An aspartate on a loop, beside a partly hydrophobic helical face, marks this site on a dATP/dGTP diphosphohydrolase N-terminal domain-containing protein. The binder is a nanobody, numbered sequentially along its chain. All structures and binding changes here are computed by a model, not measured.

Target: MSTKTKMKPLPKWFNGDVYPKGGTVENIFTGEPAELNANELSMYDLIMGLTMILERTGYRSEKLMKDHRRGLDWFRRANALAYMILLD

Starting nanobody: QVQLVESGGGSVQAGGSLRLSCAASGTTYSIFGYGWFRQAPGKEREGVAALRTVDGSTYYADSVKGRFTVSLDNAKNTVYLQMNSLKPEDTALYYCAASKLFLGVGIDGDIYAYWGQGTQVTVSA

Structure prediction before any mutation:
Amino acid sequence: MSTKTKMKPLPKWFNGDVYPKGGTVENIFTGEPAELNANELSMYDLIMGLTMILERTGYRSEKLMKDHRRGLDWFRRANALAYMILLD
Amino acid sequence: QVQLVESGGGSVQAGGSLRLSCAASGTTYSIFGYGWFRQAPGKEREGVAALRTVDGSTYYADSVKGRFTVSLDNAKNTVYLQMNSLKPEDTALYYCAASKLFLGVGIDGDIYAYWGQGTQVTVSA
């Protein structure tokens, strides 16, 4: 089996910035690490940024709530293991 | 979608001070990082200072620590670089940069998607 796993493309609705390469991210509460490819890292970054904005604004933006939900759905499909570590 | 305009460059004697400004416009609510970079003739562009917007954390290249200070006026969406104790080695074209990346703020240029046109700083001996 090849170690060159195909990277799931970011969805057309994605409006964050992208990382040039992947990396390791830790769960902020447990410290448990997950390895992410560049697109997974970019989506994780968007999800975390959207969470911050939504918390500051009292969850009033329907667009941002939709993007947040779509981001979580995309990430779960892209990397279910990392989703369980970082976002469950 | 994000535009950056630098100002405040100029010529100064060694030991002098300058303050650079960078006005951001467009979709600025989602900018989580600002950075200052510089490029001298014949050299690679290098990171000078960066600021994380969520908590005001700052990052500096070793060559400028203690002499340069980055700051942000959130109300004006304007980032500043206060440069004190200037040396001829600080002569460069200075760029402002911005990133929507939440996690990856620092002085690494690869994380910045938005760049200004630059402002020249010249320090004479």
């Amino acid at each position: 089996m090849s170690t060159k796993t195909k990277m799931k493309p970011l969805p057309k609705w994605f409006n964050g910035d992208v990382y040039p390469k992947g990396g390791t991210v830790e769960n902020i509460f447990t410290g448990e690490p997950a390895e992410l490819n560049a697109n997974e890292l970019s989506m994780y970054d968007l999800i975390m940024g959207l969470t911050m904005i939504l918390e500051r604004t009292g969850y009033r933006s329907e667009k941002l709530m939709k993007d947040h939900r779509r981001g979580l759905d995309w990430f779960r499909r892209a990397n279910a293991l990392a989703y369980m570590i970082l976002l469950d | 979608q994000v535009q950056l305009v630098e100002s405040g460059g100029g010529s100064v004697q060694a030991g002098g001070s300058l303050r650079l400004s960078c006005a951001a416009s467009g979709t600025t609510y989602s900018i989580f990082g600002y950075g200052w970079f510089r490029q001298a003739p014949g050299k690679e562009r290098e990171g000078v200072a960066a600021l994380r917007t969520v908590d005001g954390s700052t990052y500096y290249a070793d060559s400028v620590k203690g002499r340069f200070t980055v700051s942000l006026d959130n109300a004006k969406n304007t980032v500043y670089l206060q440069m004190n104790s200037l040396k001829p080695e600080d002569t460069a074209l200075y760029y402002c940069a911005a990133s929507k990346l939440f996690l990856g703020v620092g002085i690494d240029g690869d994380i910045y998607a938005y760049w200004g046109q630059g402002t020249q700083v010249t320090v004479s001996a």

That aspartate is Asp17, and it meets Lys100, Leu101 and Tyr114 of the binder's CDR3 loop. The binder's Phe102 and Leu103 lie along the target helix around Asp45, while Phe32 in CDR1 rests on the target's Gly49 and Ile53. Each candidate swaps binder residues in the reference, the best design so far.

## Candidate 1: Leu101

The swap is Leu101 to Asn, where leucine packs against the target's Asp17, Tyr19 and Asp45. On this prediction, it would make binding weaker. Asparagine hydrogen-bonds to Asp17 but leaves Tyr19 and Asp45, and the binder's Lys100 and Tyr114 lose Asp17. New CDR1 contacts apparently cannot compensate.

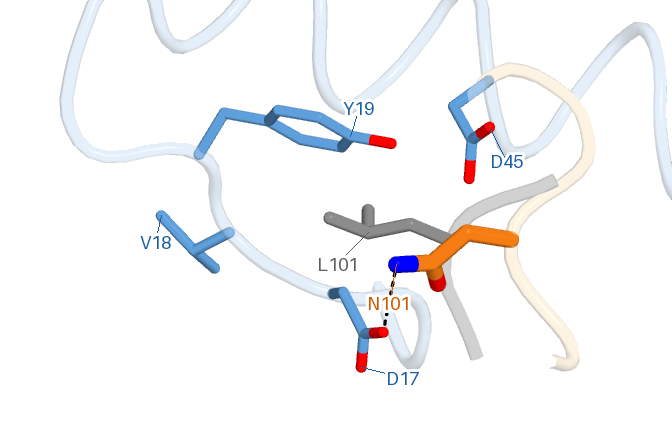
Leu101 to Asn, with the old side chain gray, the new one orange, and target Asp17, Tyr19 and Asp45 blue. Only one of the repeated predictions is pictured each time, with dashes for its possible hydrogen bonds; the text goes by what most predictions agree on, which may be fewer bonds.

## Candidate 2: Lys100 and Phe102

Lys100, on the target's Asp17, and Phe102, on its Met48, Gly49 and Met52, both become His. The predicted grip is thereby greatly loosened. No reliable pose emerges, and the damage cannot be assigned to either swap.

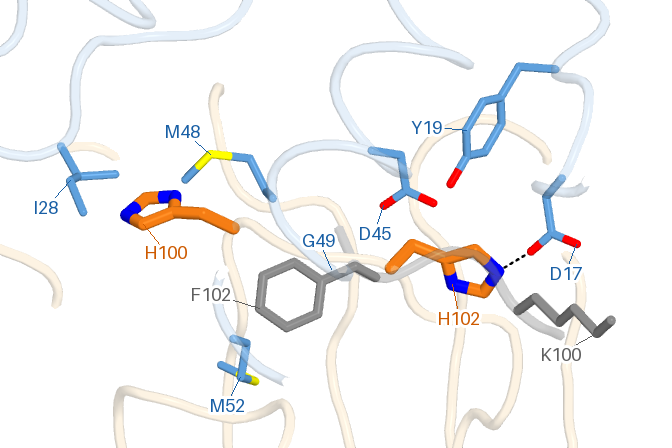
Lys100 to His and Phe102 to His, near target Asp17, Met48 and Met52.

## Candidate 3: Tyr29 and Ser30

Tyr29 to Phe and Ser30 to Leu alter CDR1, where tyrosine grazes the target's Ile53 and serine has no lasting partner. The modeled complex suggests tighter binding, making this the reference. Phe29 packs against the target's Leu64 and Leu30 against its Asn15, while the binder's Lys100 gains Gly16 and a hydrogen bond to the Asn15 backbone. The pair probably helps by widening the contact surface.

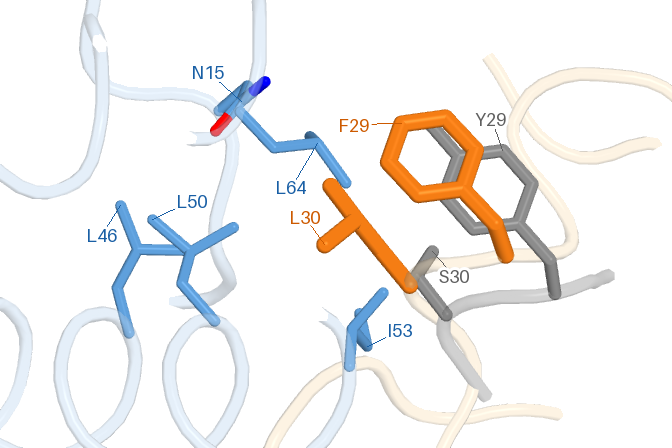
Tyr29 to Phe and Ser30 to Leu, near target Asn15, Ile53 and Leu64.

## Candidate 4: Ser99

Ser99 to Tyr enlarges a residue that only brushes the target's Asp17. Binding is predicted to be much weaker, with no dependable pose. The ring may be too bulky for the base of CDR3.

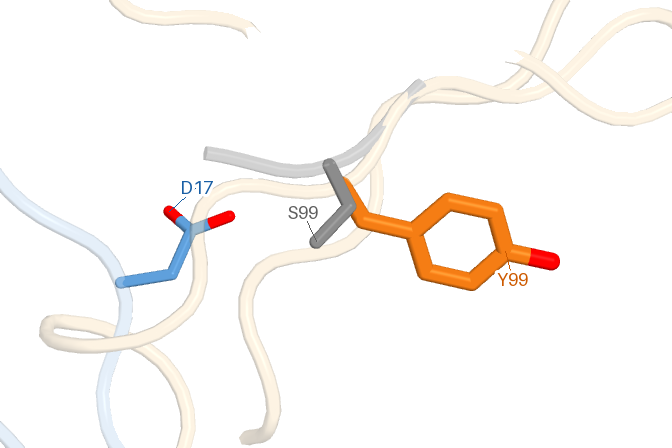
Ser99 to Tyr, overlaid on the earlier pose beside target Asp17.

## Candidate 5: Lys100

Lys100 to Asn shortens the side chain lying along the target's Asn15, Gly16 and Asp17. The modeled grip loosens sharply, and placement becomes uncertain. Asparagine likely lacks the reach, as well as the positive charge that suits an aspartate neighbor.

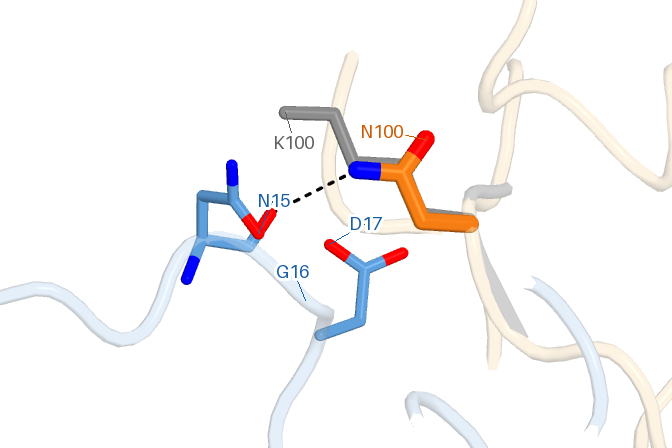
Lys100 to Asn, beside target Asn15, Gly16 and Asp17.

## Candidate 6: Lys100

Lys100 to Pro changes a residue whose backbone also hydrogen-bonds to the target's Asp17. The model suggests far looser binding and finds no convincing pose. Proline has neither lysine's long side chain nor a backbone NH, and both losses could matter.

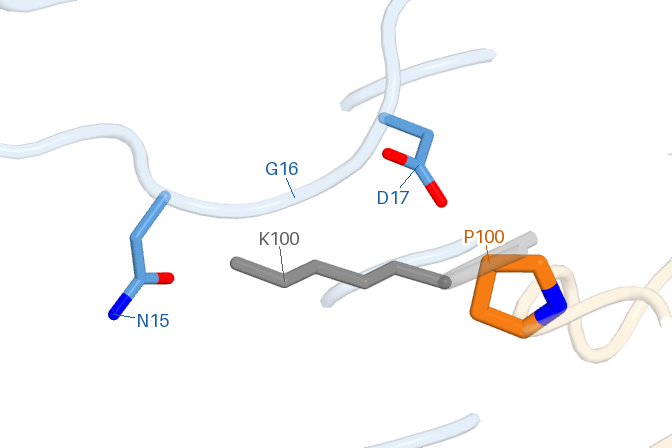
Lys100 to Pro, beside target Asn15, Gly16 and Asp17.

## Candidate 7: Phe102

Phe102 to Trp enlarges the ring over the target's Met48, Gly49 and Met52. On this prediction, binding would be much weaker, without a settled pose. Glycine probably leaves a shallow hollow between the methionines that fits a phenyl ring better than an indole.

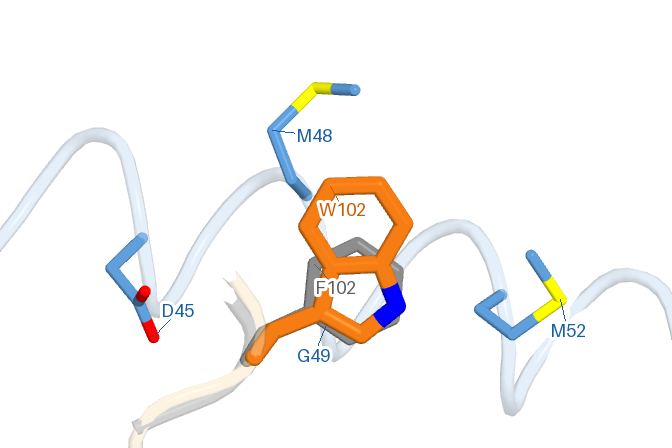
Phe102 to Trp, near target Met48, Gly49 and Met52.

## Candidate 8: Leu30

Leu30 to Ala trims the side chain resting on the target's Asn15. The computed grip is thereby loosened. Alanine finds no steady partner and the binder's Lys100 leaves Gly16, although its Gly104 regains a backbone bond to the target's Tyr19. Leucine thus seems to contribute in its own right.

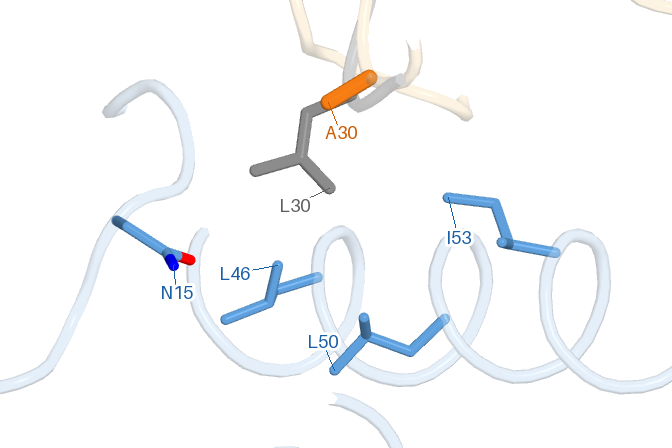
Leu30 to Ala, near target Asn15, Leu46 and Leu50.

## Candidate 9: Leu101

Leu101 to Arg replaces the packing against the target's Asp17, Tyr19 and Asp45. The modeled complex suggests tighter binding, and this becomes the reference. Arginine packs only on Tyr19, with no salt bridge. Its flat, charged tip may suit the aromatic ring, but the contacts alone do not explain the gain.

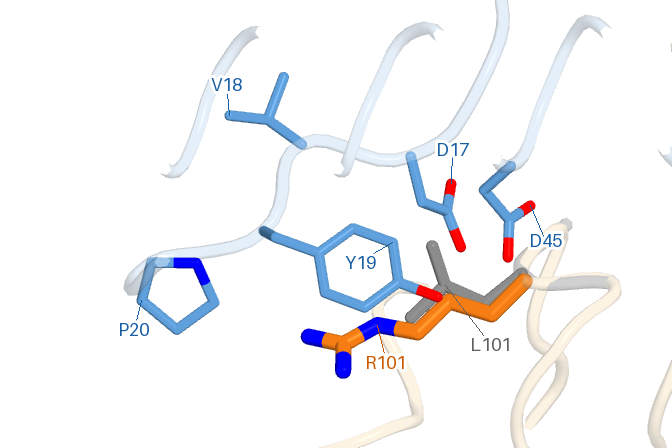
Leu101 to Arg, near target Asp17, Tyr19 and Asp45.

## Candidate 10: Arg101, Phe102, Leu103 and Ala113

The swaps are Arg101 to Gly, Phe102 to Leu, Leu103 to Val and Ala113 to Leu. The old residues respectively touch the target's Tyr19, cover its methionines, pack on Tyr44 and Asp45, and skim Asp17. Predicted binding is far weaker, with no reliable pose. Shrinking neighboring contact residues together plausibly strips the interface's center.

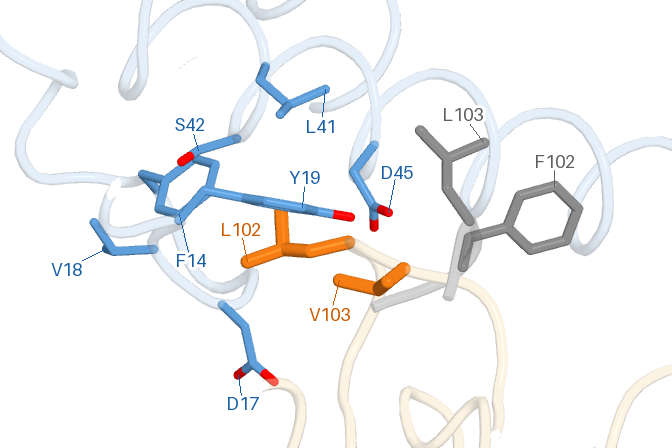
Phe102 to Leu and Leu103 to Val, overlaid on the earlier pose near target Tyr19, Leu41 and Asp45.

## Candidate 11: Leu30 and Ser99

Leu30 to Val and Ser99 to Gln change residues on the target's Asn15 and at the fringe of Asp17. The expected grip loosens greatly, and the pose is unresolved. Lost reach at 30 or crowding at 99 could be responsible.

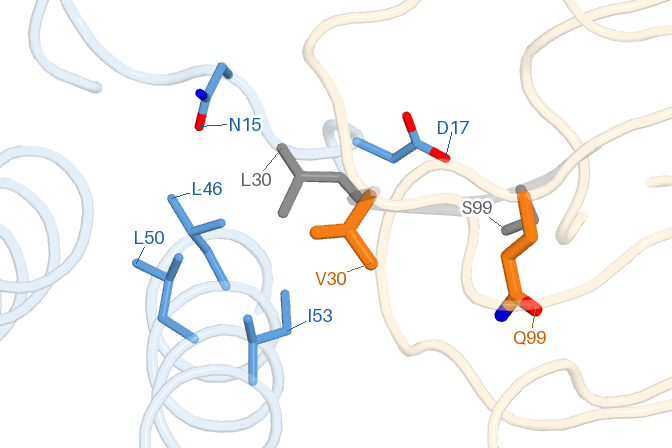
Leu30 to Val and Ser99 to Gln, overlaid on the earlier pose near target Asn15 and Asp17.

## Candidate 12: Leu30 and Gly104

Leu30 to Phe comes with Gly104 to Asn; leucine rests on the target's Asn15, and glycine grazes Tyr19. The model suggests looser binding. The binder's Phe29 and Phe30 both move onto the target's Ile53, leaving Leu64 and Asn15, while Asn104 stays marginal. Lys100 loses Gly16 and its backbone bond to Asp17, which probably outweighs a new salt bridge from Arg101 to that aspartate.

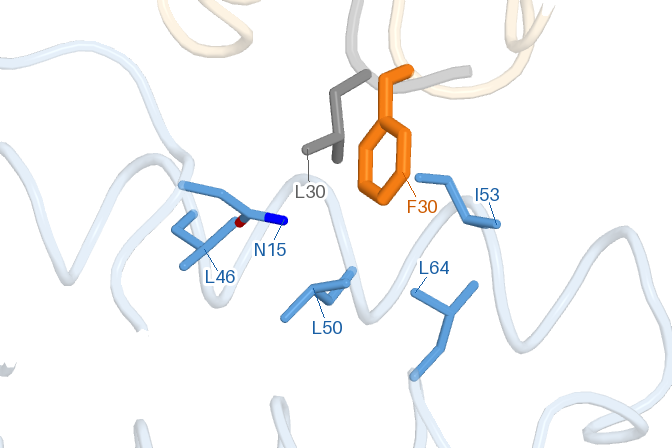
Leu30 to Phe, near target Asn15, Ile53 and Leu64.

## Candidate 13: Lys100

Lys100 to Ser shortens the residue spanning the target's Asn15 to Asp17. On this prediction, binding would be much weaker. Serine hardly reaches the target, and the binder's Tyr114 loses its bond to Asp17. Arg101 forms a salt bridge there, but apparently cannot replace the lysine's fit along the loop.

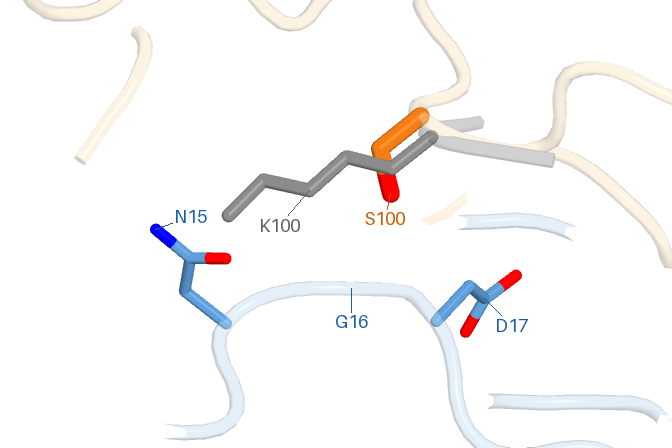
Lys100 to Ser, beside target Asn15, Gly16 and Asp17.

## Candidate 14: Arg101, Phe102, Leu103 and Ile111

The swaps are Arg101 to Asn, Phe102 to Tyr, Leu103 to Trp and Ile111 to Val. The first three sit on the target's Tyr19 and helical face, while Ile111 skims Asp17. The predicted grip is greatly loosened, with no trustworthy pose. Crowding against the helix is possible, though no swap is isolated.

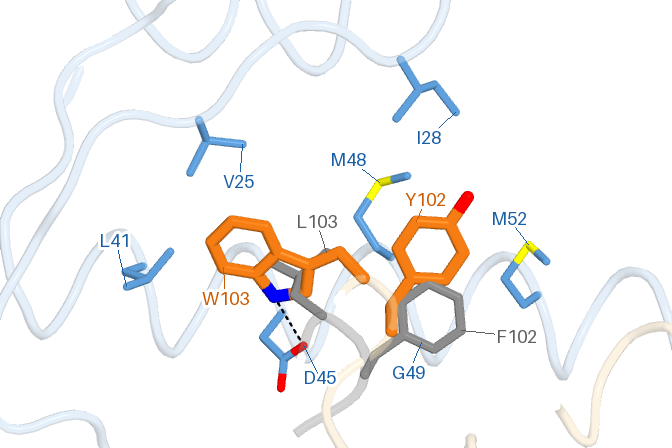
Phe102 to Tyr and Leu103 to Trp, near target Asp45, Met48 and Met52.

## Candidate 15: Phe29

Phe29 to Glu puts a charge where a ring packs on the target's Leu64. The modeled complex suggests little change in binding, so the reference stays. Glutamate forms a salt bridge with the target's Lys63, and Arg101 with Asp17, while the binder's Lys100 and Tyr114 lose hydrogen bonds to Asp17. Gains and losses seem to cancel.

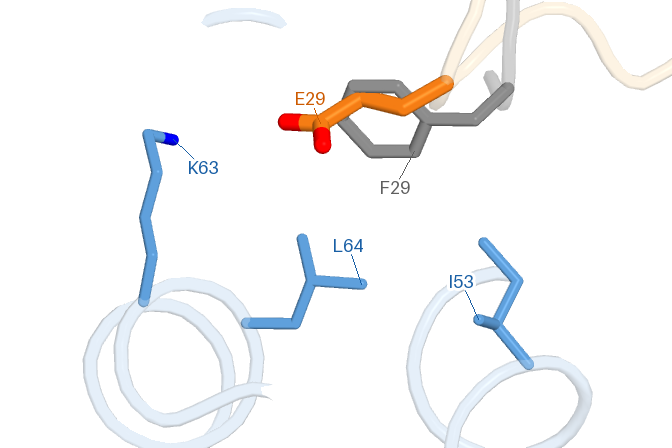
Phe29 to Glu, near target Lys63 and Leu64.

## Candidate 16: Val54, Gly104, Val105 and Gly109

The swaps are Val54 to Ile, Gly104 to Val, Val105 to Phe and Gly109 to Gln. Val54, in CDR2, grazes the target's Met52 and Arg56, Gly104 grazes Tyr19, and the others have no steady contact. Predicted binding is stronger, and all four enter the reference. Ile54 packs on Met52, and its backbone hydrogen-bonds to Arg56. The others gain no contacts but might steady CDR3, so credit remains shared.

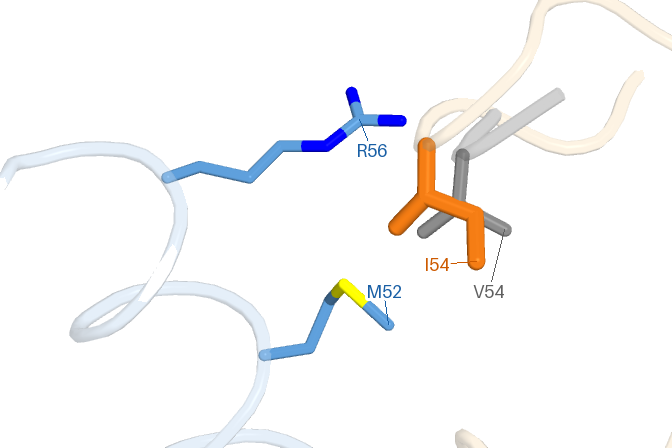
Val54 to Ile, beside target Met52 and Arg56.

## Candidate 17: Ile54 and Arg101

Ile54 to Val and Arg101 to Leu restore starting residues where the binder meets the target's Met52, Arg56 and Tyr19. The computed grip is about as it was, and the reference stays. Valine keeps the Arg56 bond but loses Met52, while leucine packs on Asp17, Tyr19 and Asp45. Either the effects offset, or neither Ile54 nor Arg101 is essential here.

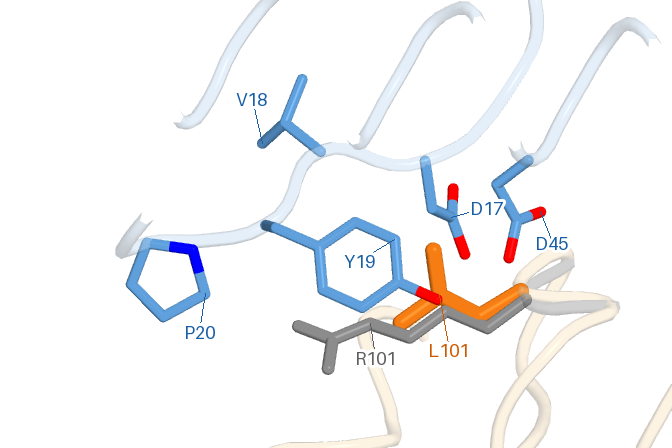
Arg101 to Leu, near target Asp17, Tyr19 and Asp45.

## Candidate 18: Phe29 and Leu103

Phe29 to Trp and Leu103 to Tyr enlarge residues on the target's Leu64 and on its Tyr44, Asp45 and Met48, respectively. The model suggests much looser binding. Trp29 only skims Ile53 and Leu64, Tyr103 keeps leucine's partners, and the binder's Leu30 gains the target's Leu46. These modest changes do not explain so large a drop.

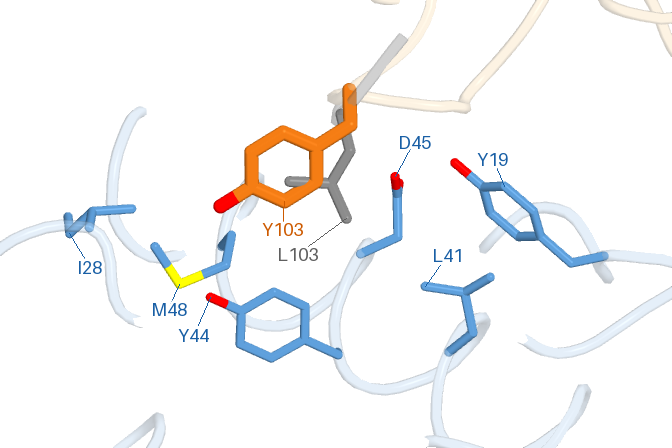
Leu103 to Tyr, near target Tyr44, Asp45 and Met48.

## Candidate 19: Ile54 and Phe102

Ile54 to Phe and Phe102 to Asn change residues that both touch the target's Met52. On this prediction, binding would be weaker. Phe54 packs on Met52 and Arg56 but loses the backbone bond. Asn102 keeps its backbone bond to Asp45 yet leaves Met48, Gly49 and Met52, a likely cost, though not an isolated one.

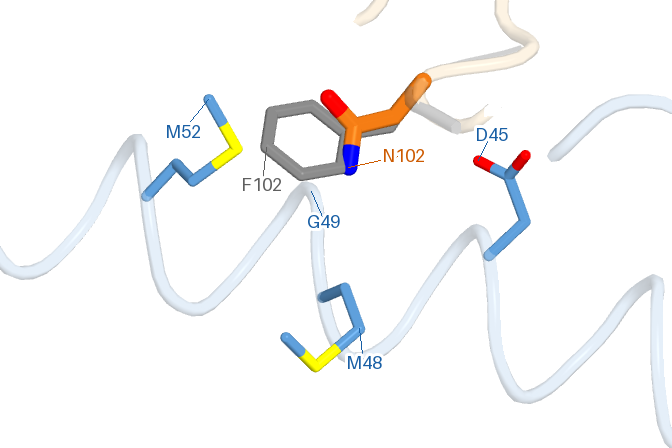
Phe102 to Asn, near target Asp45, Met48, Gly49 and Met52.

## What the predictions favor

The best design is candidate 16, with a confidently modeled interface and much stronger predicted binding than the start. It carries Phe29, Leu30, Ile54, Arg101, Val104, Phe105 and Gln109.

Final nanobody: QVQLVESGGGSVQAGGSLRLSCAASGTTFLIFGYGWFRQAPGKEREGVAALRTIDGSTYYADSVKGRFTVSLDNAKNTVYLQMNSLKPEDTALYYCAASKRFLVFGIDQDIYAYWGQGTQVTVSA

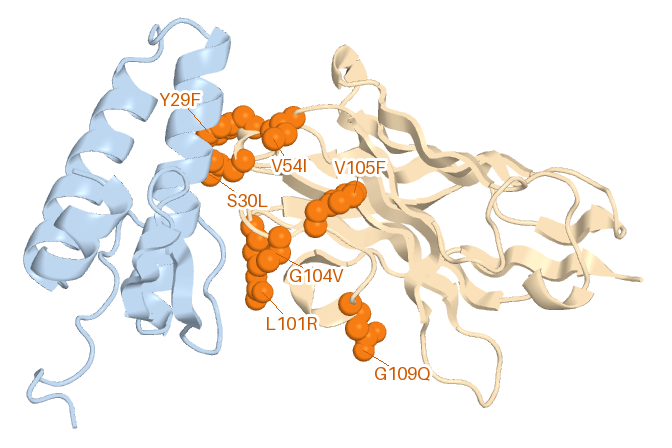
The final complex, with the target pale blue, the binder pale orange, and side chains differing from the start as orange spheres.

On the target's loop, the predictions favor the binder's long, positive Lys100 along Asn15 to Asp17, supported by Leu30 on Asn15 and Tyr114 on Asp17. Position 101 suits arginine or leucine, both able to pack on the target's Tyr19.

On the helix, they favor the binder's Phe102 over Met48, Gly49 and Met52, with Leu103 alongside and both backbones bonded to the target's Asp45. The binder's Phe32, never varied, covers Ile53. The edges allow more choice: phenylalanine or glutamate at 29, and isoleucine or possibly valine at 54.

The predictions argue against replacing Lys100, shrinking Leu30, adding bulk at 99 and putting tryptophan at 102. Larger rings at 103 are also suspect, though tested only in combination. A salt bridge to the target's Asp17 appears to be no substitute for the lysine's close fit along that loop.